# Designing a nanobody against TsgA13

The starting design was a 123-residue nanobody for which no reliable position on the target could be found. The target was TsgA13, a putative ABC transporter glucose-binding protein from Haloferax volcanii. Every structure and binding effect described here was computed, not measured.

Target sequence: TGGDTGDTDDTEASETTASEGTTSGTTTGDVETTDGGGPSEGETVNAAWVYISEIGDLGWSWAHDQARQAVDEQYDWLETEYTEAVAPSDSERVFEQYAQGDVDVIFGTTFGYQDPMYAVAEDYPDTVFEHATGYRTRENMGRYMGRIYEPRYLAGQATGMVTENNTIGYVAAFPIPEVVRSINAMALGARSVNPEATFKVRWVNAWFDPPTAREAANALIDEGCDVIAQEQDSPAAVRAASDAGVWTSGYNAPMGQFGGENYLISPIWDWTEFYGPTLESLHEGSWEADAFWGGMETGVPMLDEWGPNVSQEVKDQVAATEEQILNDELDVWAGSAFEGESDEFLFQEMSSFVEGVEGEVPS

Starting nanobody: EVQLVESGGGLVQPGGSLRLSCAASGFTFRSYRMYWVRQAPGKGLEWVSEISYGGSLTKYPDSVKGRFTISRDNAKNTLYLQMNSLRPEDTAVYYCARGSTYYQWGSGTFDYRGQGTLVTVSS

This is the structural model for those sequences.
């Protein structure tokens, strides 16, 4: 397993205060054209997306495909295609097939595509590659992710304000920094308004496993959790909470229809705010490999709409905090064990829980 | 309180250009899709443009596509409409409108609009 992430973080061209410290995730004004691959200026761009799951899952792959559909409609110079339900073990073949064809840019949308894409990018230097959630780059391979922990913190405040038992359940995927970061941010948010709030975590050890996610949610409810949050590529935990009459916060996609009367709000993605500018840069001939790490200021990580029974007091608190985040006036990690940590650490290294999260991260 | 204040309207000859601005306050601007809508004399409201939360995607009806460009500056809480190749039928009061925070592109309704700014296209 290659942990070689240093090359992209060493560039001085990547971001305003970018990889060398706390950054906003905004790309710098130093952008310059390179020979990193892609089509000539002004030509049709052929783009392909490779998804880990089916696009109808209302989760991670769904969110990316909504953005693909949006950019496809928006740009008359763009041709899009996709392959869904591609396991990491099959992904190298799929990337090679696209790179051998007339595809100019390939978006690989899951963590497990890292090594397969990295290998293919070496063999096809004239093709552009972009890897969601990854940590490696090449001259023709960028990476992208959003600081979902920002809206997680905000949703966390809502959970802290509505809980009566002070016990919030989190149906989690894998014990990796990405997930630990989300759990910690939600706990910090909740505890910022309710110091007595505690979190219980159950690990599904899958991104998509609706029966296991439902079982985990129900187990957390049985343990006294009166709010259920989740990090899954399906609405199963939200549905379980709704069926039990328990407050709930989803992930990836708007989930009000599944949470019904008990819906709070969900951290969700608007990938159009990444794909639009990226595809335009390819069309204009100015694309270069970068390590996109965008917060709510970019519009990529965001919140959906409030559930029908959420009080104005909760909405006002979250809105005030959101304004601070958008104005760079609040560091989500301030006052925690992770205060002052670099973006690289937050992205790749976080492996322990903050105060208020029960237990320890499995090793 | 939500406030949307439009400016930049005026009298212009056919074929001319205008740039409208909308200053937003009282809400977290970047959390909302934004719209321009217009109302010609004696007519109902007509949708003119939609822009995504971060501004990367835009949508237009055929009547203005290619002539109008919507944009936003989330740091300044301002929405814009650049109107080129104006025609007499573009004469209307133009309103800045706040949309839903729903993720889904193109599903928009709006819940607030400003006082409007008059655009008159006449020779």
């Amino acid at each position: 397993t290659g942990g070689d992430t240093g090359d992209t973080d060493d560039t001085e061209a990547s971001e305003t205060t970018a990889s060398e410290g706390t950054t906003s995730g905004t790309t710098t004004g130093d952008v310059e054209t390179t020979d990193g691959g892609g089509p000539s200026e002004g030509e049709t761009v052929n783009a392909a997306w490779v998804y880990i799951s089916e696009i109808g899952d209302l989760g991670w792959s769904w969110a990316h495909d909504q953005a693909r559909q949006a950019v496809d409609e928006q740009y008359d110079w763009l041709e899009t295609e996709y392959t869904e339900a591609v396991a990491p073990s099959d992904s190298e073949r799929v990337f090679e097939q696209y790179a051998q064809g007339d595809v100019d840019v390939i978006f690989g949308t899951t963590f497990g595509y890292q090594d397969p894409m990295y290998a293919v990018a070496e063999d096809y230097p004239d093709t552009v590659f972009e890897h969601a959630t990854g940590y490696r780059t090449r001259e023709n391979m960028g990476r992208y992710m959003g600081r979902i922990y920002e809206p997680r913190y905000l949703a966390g405040q809502a959970t802290g304000m509505v809980t009566e038992n002070n016990t919030i359940g989190y149906v989690a995927a894998f014990p990796i920094p990405e997930v630990v970061r989300s759990i910690n941010a939600m706990a910090l948010g909740a505890r910022s308004v309710n110091p007595e709030a505690t979190f219980k975590v159950r690990w599904v050890n899958a991104w998509f496993d609706p029966p296991t996610a439902r079982e985990a949610a129900n187990a957390l409810i049985d343990e006294g959790c009166d709010v259920i949050a989740q990090e899954q590529d399906s609405p199963a935990a939200v549905r379980a909470a709704s069926d039990a009459g328990v407050w709930t916060s989803g992930y990836n996609a708007p989930m009000g229809q599944f949470g019904g009367e008990n819906y709070l709000i969900s951290p969700i993605w608007d990938w159009t705010e990444f794909y639009g500018p990226t595809l335009e840069s390819l069309h204009e001939g100015s694309w270069e490999a970068d390590a996109f790490w965008g917060g709510m200021e970019t519009g990529v990580p965001m919140l959906d709409e409030w559930g029908p029974n959420v009080s104005q007091e909760v909405k006002d608190q979250v809105a005030a905090t959101e304004e601070q985040i958008l104005n760079d006036e609040l560091d989500v990690w301030a006052g925690s064990a992770f205060e002052g940590e670099s973006d690289e650490f937050l992205f790749q290294e976080m492996s322990s829980f903050v105060e208020g999260v029960e237990g320890e991260v499995p090793s | 309180e939500v406030q949307l204040v439009e400016s930049g309207g005026g009298l212009v000859q056919p074929g001319g250009s205008l740039r409208l601005s909308c200053a937003a306050s009282g809400f977290t601007f970047r959390s909302y899709r934004m719209y321009w809508v217009r109302q010609a004399p004696g007519k109902g409201l007509e949708w003119v443009s939609e822009i995504s939360y971060g501004g990367s995607l835009t949508k237009y009806p055929d009547s203005v596509k290619g002539r109008f460009t919507i944009s936003r500056d989330n740091a300044k809480n301002t929405l814009y409409l650049q109107m080129n190749s104006l025609r007499p039928e573009d004469t209307a009061v133009y309103y800045c409108a706040r949309g839903s925070t729903y993720y889904q592109w193109g599903s928009g309704t709006f819940d607030y609009r400003g006082q409007g700014t008059l655009v008159t296209v006449s020779s």

Residues are numbered sequentially along each chain, not by an antibody scheme. Each round made swaps in the parent, meaning the best design up to that point.

1. Upon Y53T + G99D, the complex was predicted to form as poorly as before. The swaps shortened an aromatic side chain in CDR2 and put an acid in CDR3. Neither design had a dependable placement, so contacts could not be compared, and the start remained the parent.

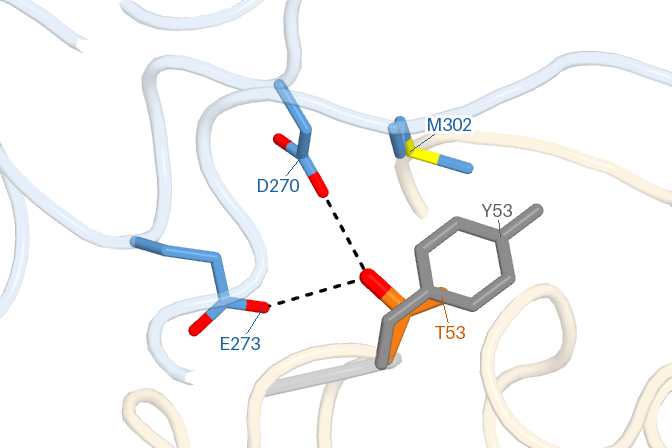
Y53T with target D270, E273 and M302, the old side chain in gray, the new in orange and the target residues in blue. Throughout, dashed lines are the polar contacts of just the one model drawn; the text follows the consensus of the predictions, so the two can differ.

2. With R33K + Y53T, the modelled association seemed to stay equally poor. Lysine kept the positive charge at this CDR1 position, but the binder still found no definite site. Both swaps were dropped.

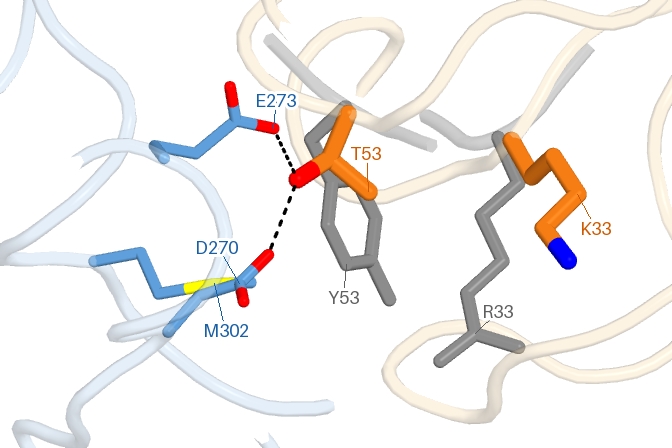
R33K and Y53T with target D270, E273 and M302.

3. The Y53T + T109Y mutant was expected to bind far more avidly than the parent, and it became the new parent. The binder now had a defined position, with its T53 hydrogen-bonded to target D270 and resting against M302. Threonine offers a hydroxyl and a methyl group, a reasonable match for an acid beside a methionine. Y109, in CDR3, made no lasting target contact. Since Y53T had not helped in its earlier pairings, Y109 may have contributed indirectly, but neither swap was tested alone.

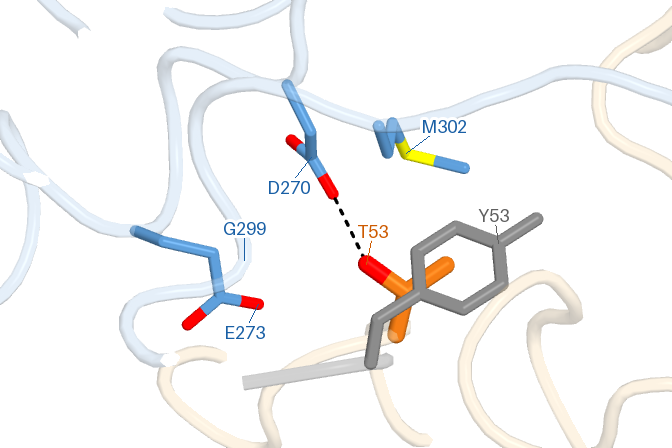
Y53T with target D270, E273, G299 and M302.

4. Carrying Q104P + Y109T, the binder was probably impaired in predicted binding, and the parent was kept. Q104 in CDR3 had hydrogen-bonded to target Q69, which a proline side chain cannot do. The mutant could not be placed reliably, although the reversal at position 109 might equally have been responsible.

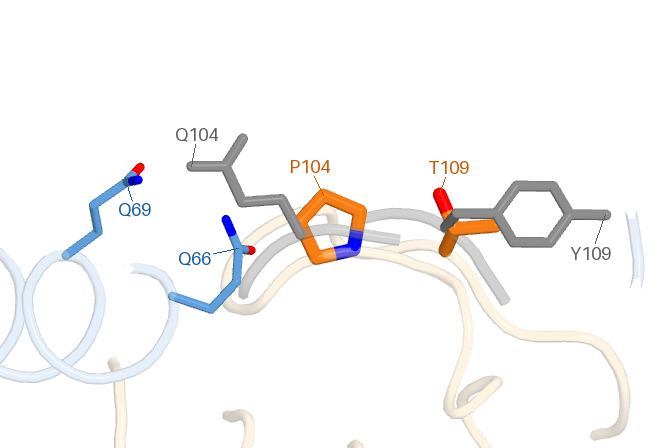
Q104P and Y109T with target Q66 and Q69.

5. Upon T101P + Y109T, the complex was computed to form less readily, so neither swap was retained. The backbone of CDR3 residue T101 had hydrogen-bonded to target E305, whereas the mutant had no settled position. Proline restricts the backbone and lacks an amide hydrogen, but its effect could not be separated from that of Y109T.

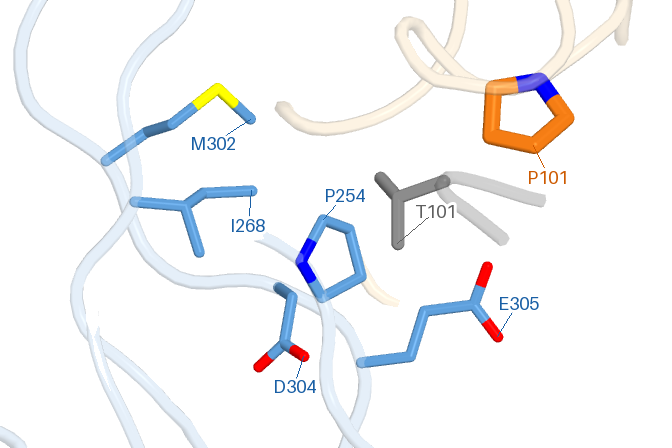
T101P with target P254, I268, M302, D304 and E305.

6. With Y103W + W105Y + Y109T, all in CDR3, the predicted association deteriorated, and the parent stood. Of the three original residues, only W105 had touched the target consistently, lying against its A70. A smaller ring may have covered that surface less well, but the mutant gave no trustworthy structure in which to check this.

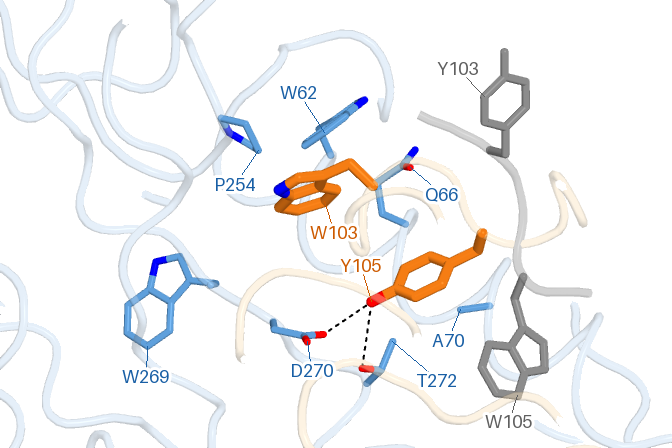
Y103W and W105Y, with the old binder overlaid on the new pose, near target W62, Q66, A70 and W269.

7. The S52R + G54H + L57N mutant was expected to bind far less avidly than the parent and was discarded. In the parent's CDR2, S52 and the backbone of G54 had hydrogen-bonded to target E273, while L57 nestled among target A70, V71, Q74, Y75 and T272. The mutant lost its defined placement. Bulky residues plausibly crowded the turn around E273, and asparagine may have been too polar for the leucine's site.

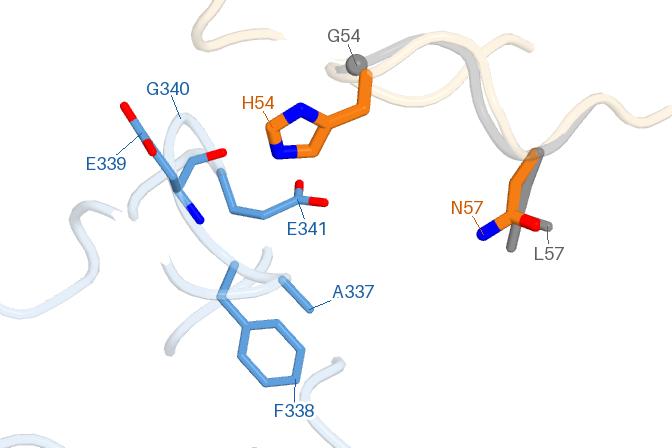
G54H and L57N, with the old binder overlaid on the new pose, near target A337 to E341.

8. Carrying P61A + K65E + R98K + Y102W + Y109T, the binder was improved in predicted binding and became the parent. Framework positions 61 and 65 and CDR3 positions 98 and 109 had no persistent target contact before or after. In CDR3, Y102 had lain against target P254, G256 and E305, hydrogen-bonding to D304 and the G256 backbone. W102 instead met target W62, Q66, P254, I268, D270 and M302. The binder shifted, bringing its Y103 onto target W62 and giving up hydrogen bonds from G55 to target E273 and from S100 and T101 to target E305. Burial of the broad indole ring may have outweighed those losses, though it was not tested separately.

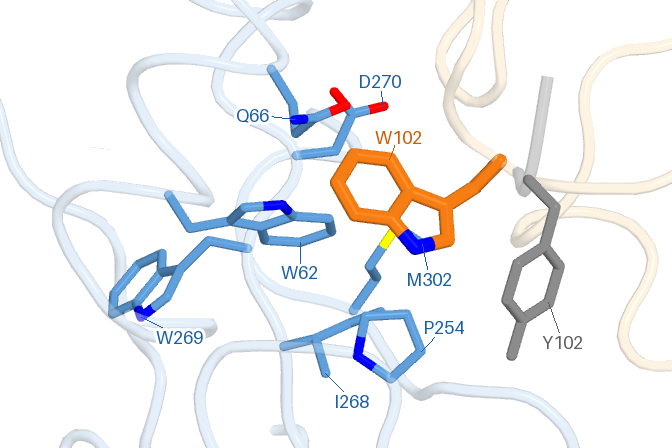
Y102W, with the old binder overlaid on the new pose, among target W62, Q66, P254, I268, D270 and M302.

9. Upon K98R + W102Y + S107E, the complex was predicted to form far less readily, and the parent was retained. The mutant had no convincing position on the target. Among these CDR3 sites only W102 had made regular contact, which suggested that the tryptophan mattered. Adding glutamate near an acidic target could also have hurt.

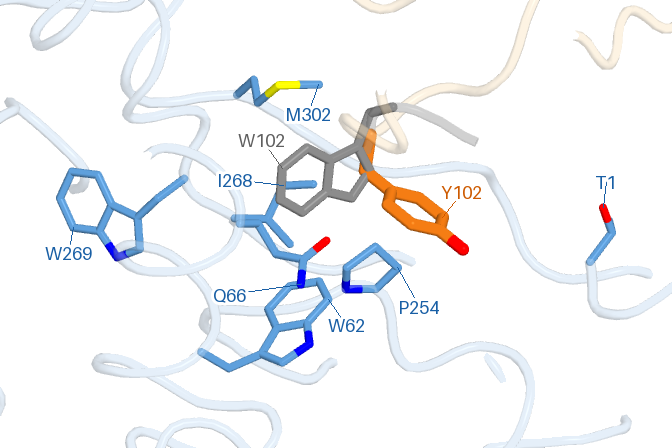
W102Y with target W62, Q66, P254, I268, W269 and M302.

10. With T28I + T101K, the modelled association probably deteriorated, and the pair was set aside. In CDR1, position 28 exchanged a glancing contact with target W306 for one with E322. K101 only grazed target D304 and E305, where T101 had held no firm contact. The binder also moved and its W102 left target Q66, so it apparently lost packing for little in return.

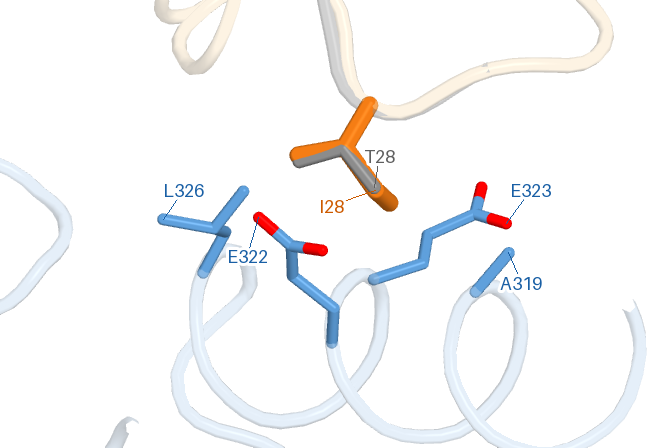
T28I, with the old binder overlaid on the new pose, near target A319, E322, E323 and L326.

11. The T28I + S31T + S100K + T109D mutant was expected to bind far more avidly than the parent, which it replaced. The binder shifted, and I28 now lay against target E305 and W306, its backbone hydrogen-bonded to E305. T31, also in CDR1, kept the serine's hydrogen bond to the backbone of target L303. K100 and D109 in CDR3 made no sustained contact. Isoleucine suits an aromatic neighbor, but it had not made these contacts in round 10, so its fit presumably depended on the accompanying swaps.

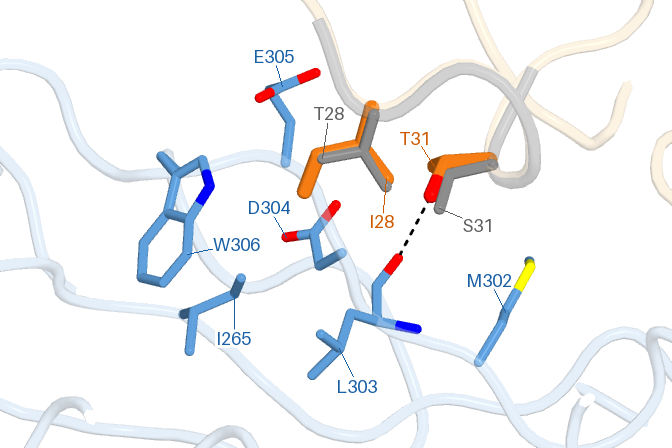
T28I and S31T with target I265 and M302 to W306.

12. Carrying T31S + Q104T + Y112S, the binder was impaired in computed binding, and the parent stayed. Its S31 still hydrogen-bonded to the backbone of target L303, and CDR3 positions 104 and 112 had no stable target contact in either design. The contacts did not explain the loss.

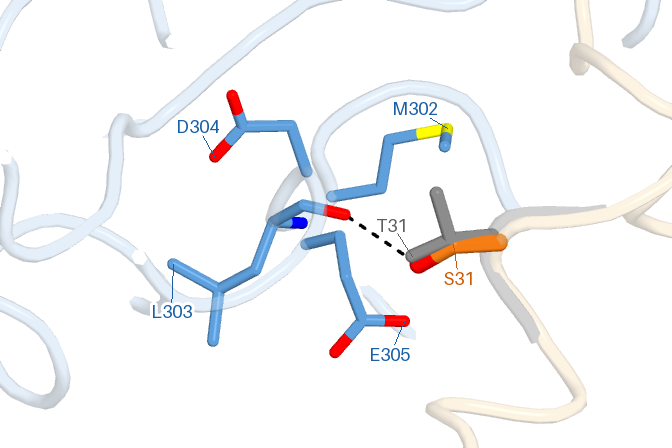
T31S with target M302, L303, D304 and E305.

13. Upon T31S + K100Y + Y112S, the complex was predicted to form less readily, and the swaps were dropped. The bond to target L303 again survived, and neither CDR3 site engaged the target steadily. Because this round and the previous one shared T31S and Y112S, the threonine methyl or the tyrosine ring may have supported loop shape.

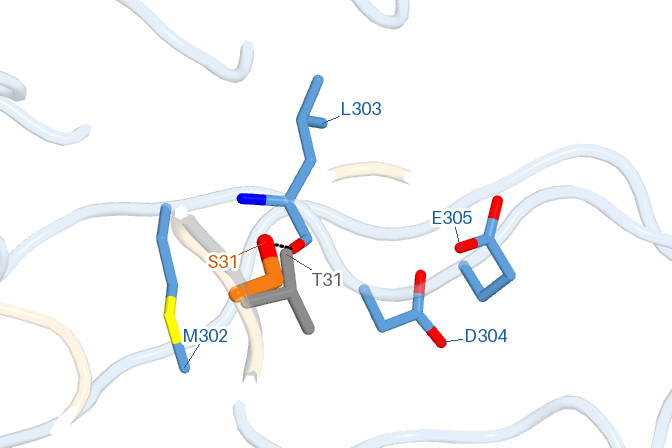
T31S beside the target stretch from M302 to E305.

14. With L57I alone, the predicted association deteriorated sharply, and leucine was kept. This CDR2 residue had touched target A70, Q74, Y75 and T272, whereas isoleucine left A70 and Y75 and reached G276. Binder I28, T31 and T58 lost their hydrogen bonds to target E305, L303 and Q74, respectively. New packing by binder R30 on target M296 and L303, and by T31 on target M302, did not compensate. Branching closer to the backbone apparently disturbed the seating of the binder as far away as CDR1.

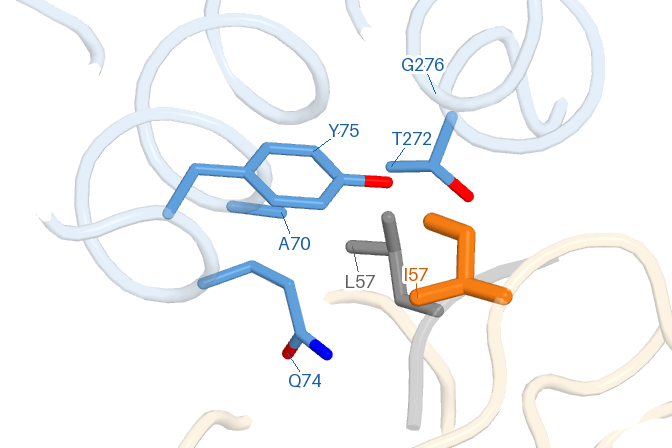
L57I with target A70, Q74, Y75, T272 and G276.

The best design came from round 11 and was predicted to bind far better than the start, with a confidently modelled interface. It carried T28I + S31T + Y53T + P61A + K65E + R98K + S100K + Y102W + T109D.

Final nanobody: EVQLVESGGGLVQPGGSLRLSCAASGFIFRTYRMYWVRQAPGKGLEWVSEISTGGSLTKYADSVEGRFTISRDNAKNTLYLQMNSLRPEDTAVYYCAKGKTWYQWGSGDFDYRGQGTLVTVSS

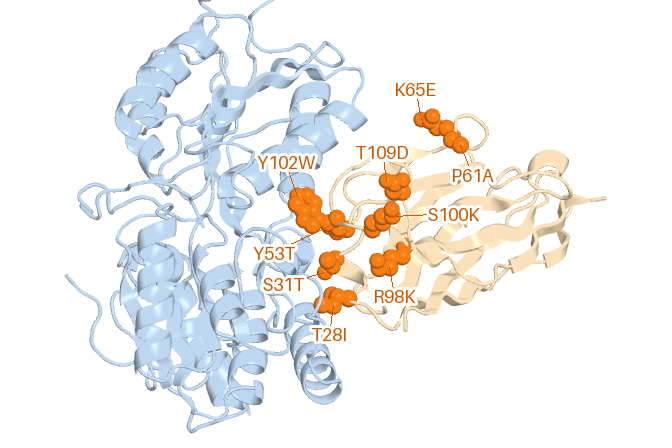
The final complex, with the target in pale blue, the binder in pale orange and the side chains that differ from the start as orange spheres.

Against this target, the predictions favored small residues at binder positions 52 to 56, offering hydroxyl and backbone hydrogen bonds to target E273, with T53 also reaching target D270. They favored leucine at 57, against target A70, Q74, Y75 and T272. Nearby, the binder's T58 backbone bonded to target Q74, and K59 formed a salt bridge with target E73.

In CDR3 they favored large aromatics: W102 and Y103 on target W62 and Q66, and W105 on target A70, E73 and Q74. In CDR1, the preferred arrangement placed nonpolar I28 by target W306, while R30, T31 and Y32 made polar contacts with target E322, L303 and E305, respectively.

The clearest swap to avoid was L57I. On the less direct evidence of combined swaps, the predictions also disfavored bulk at binder positions 52 and 54, asparagine at 57, proline at 101 and probably 104, tyrosine in place of W102 or W105, and T31S together with Y112S.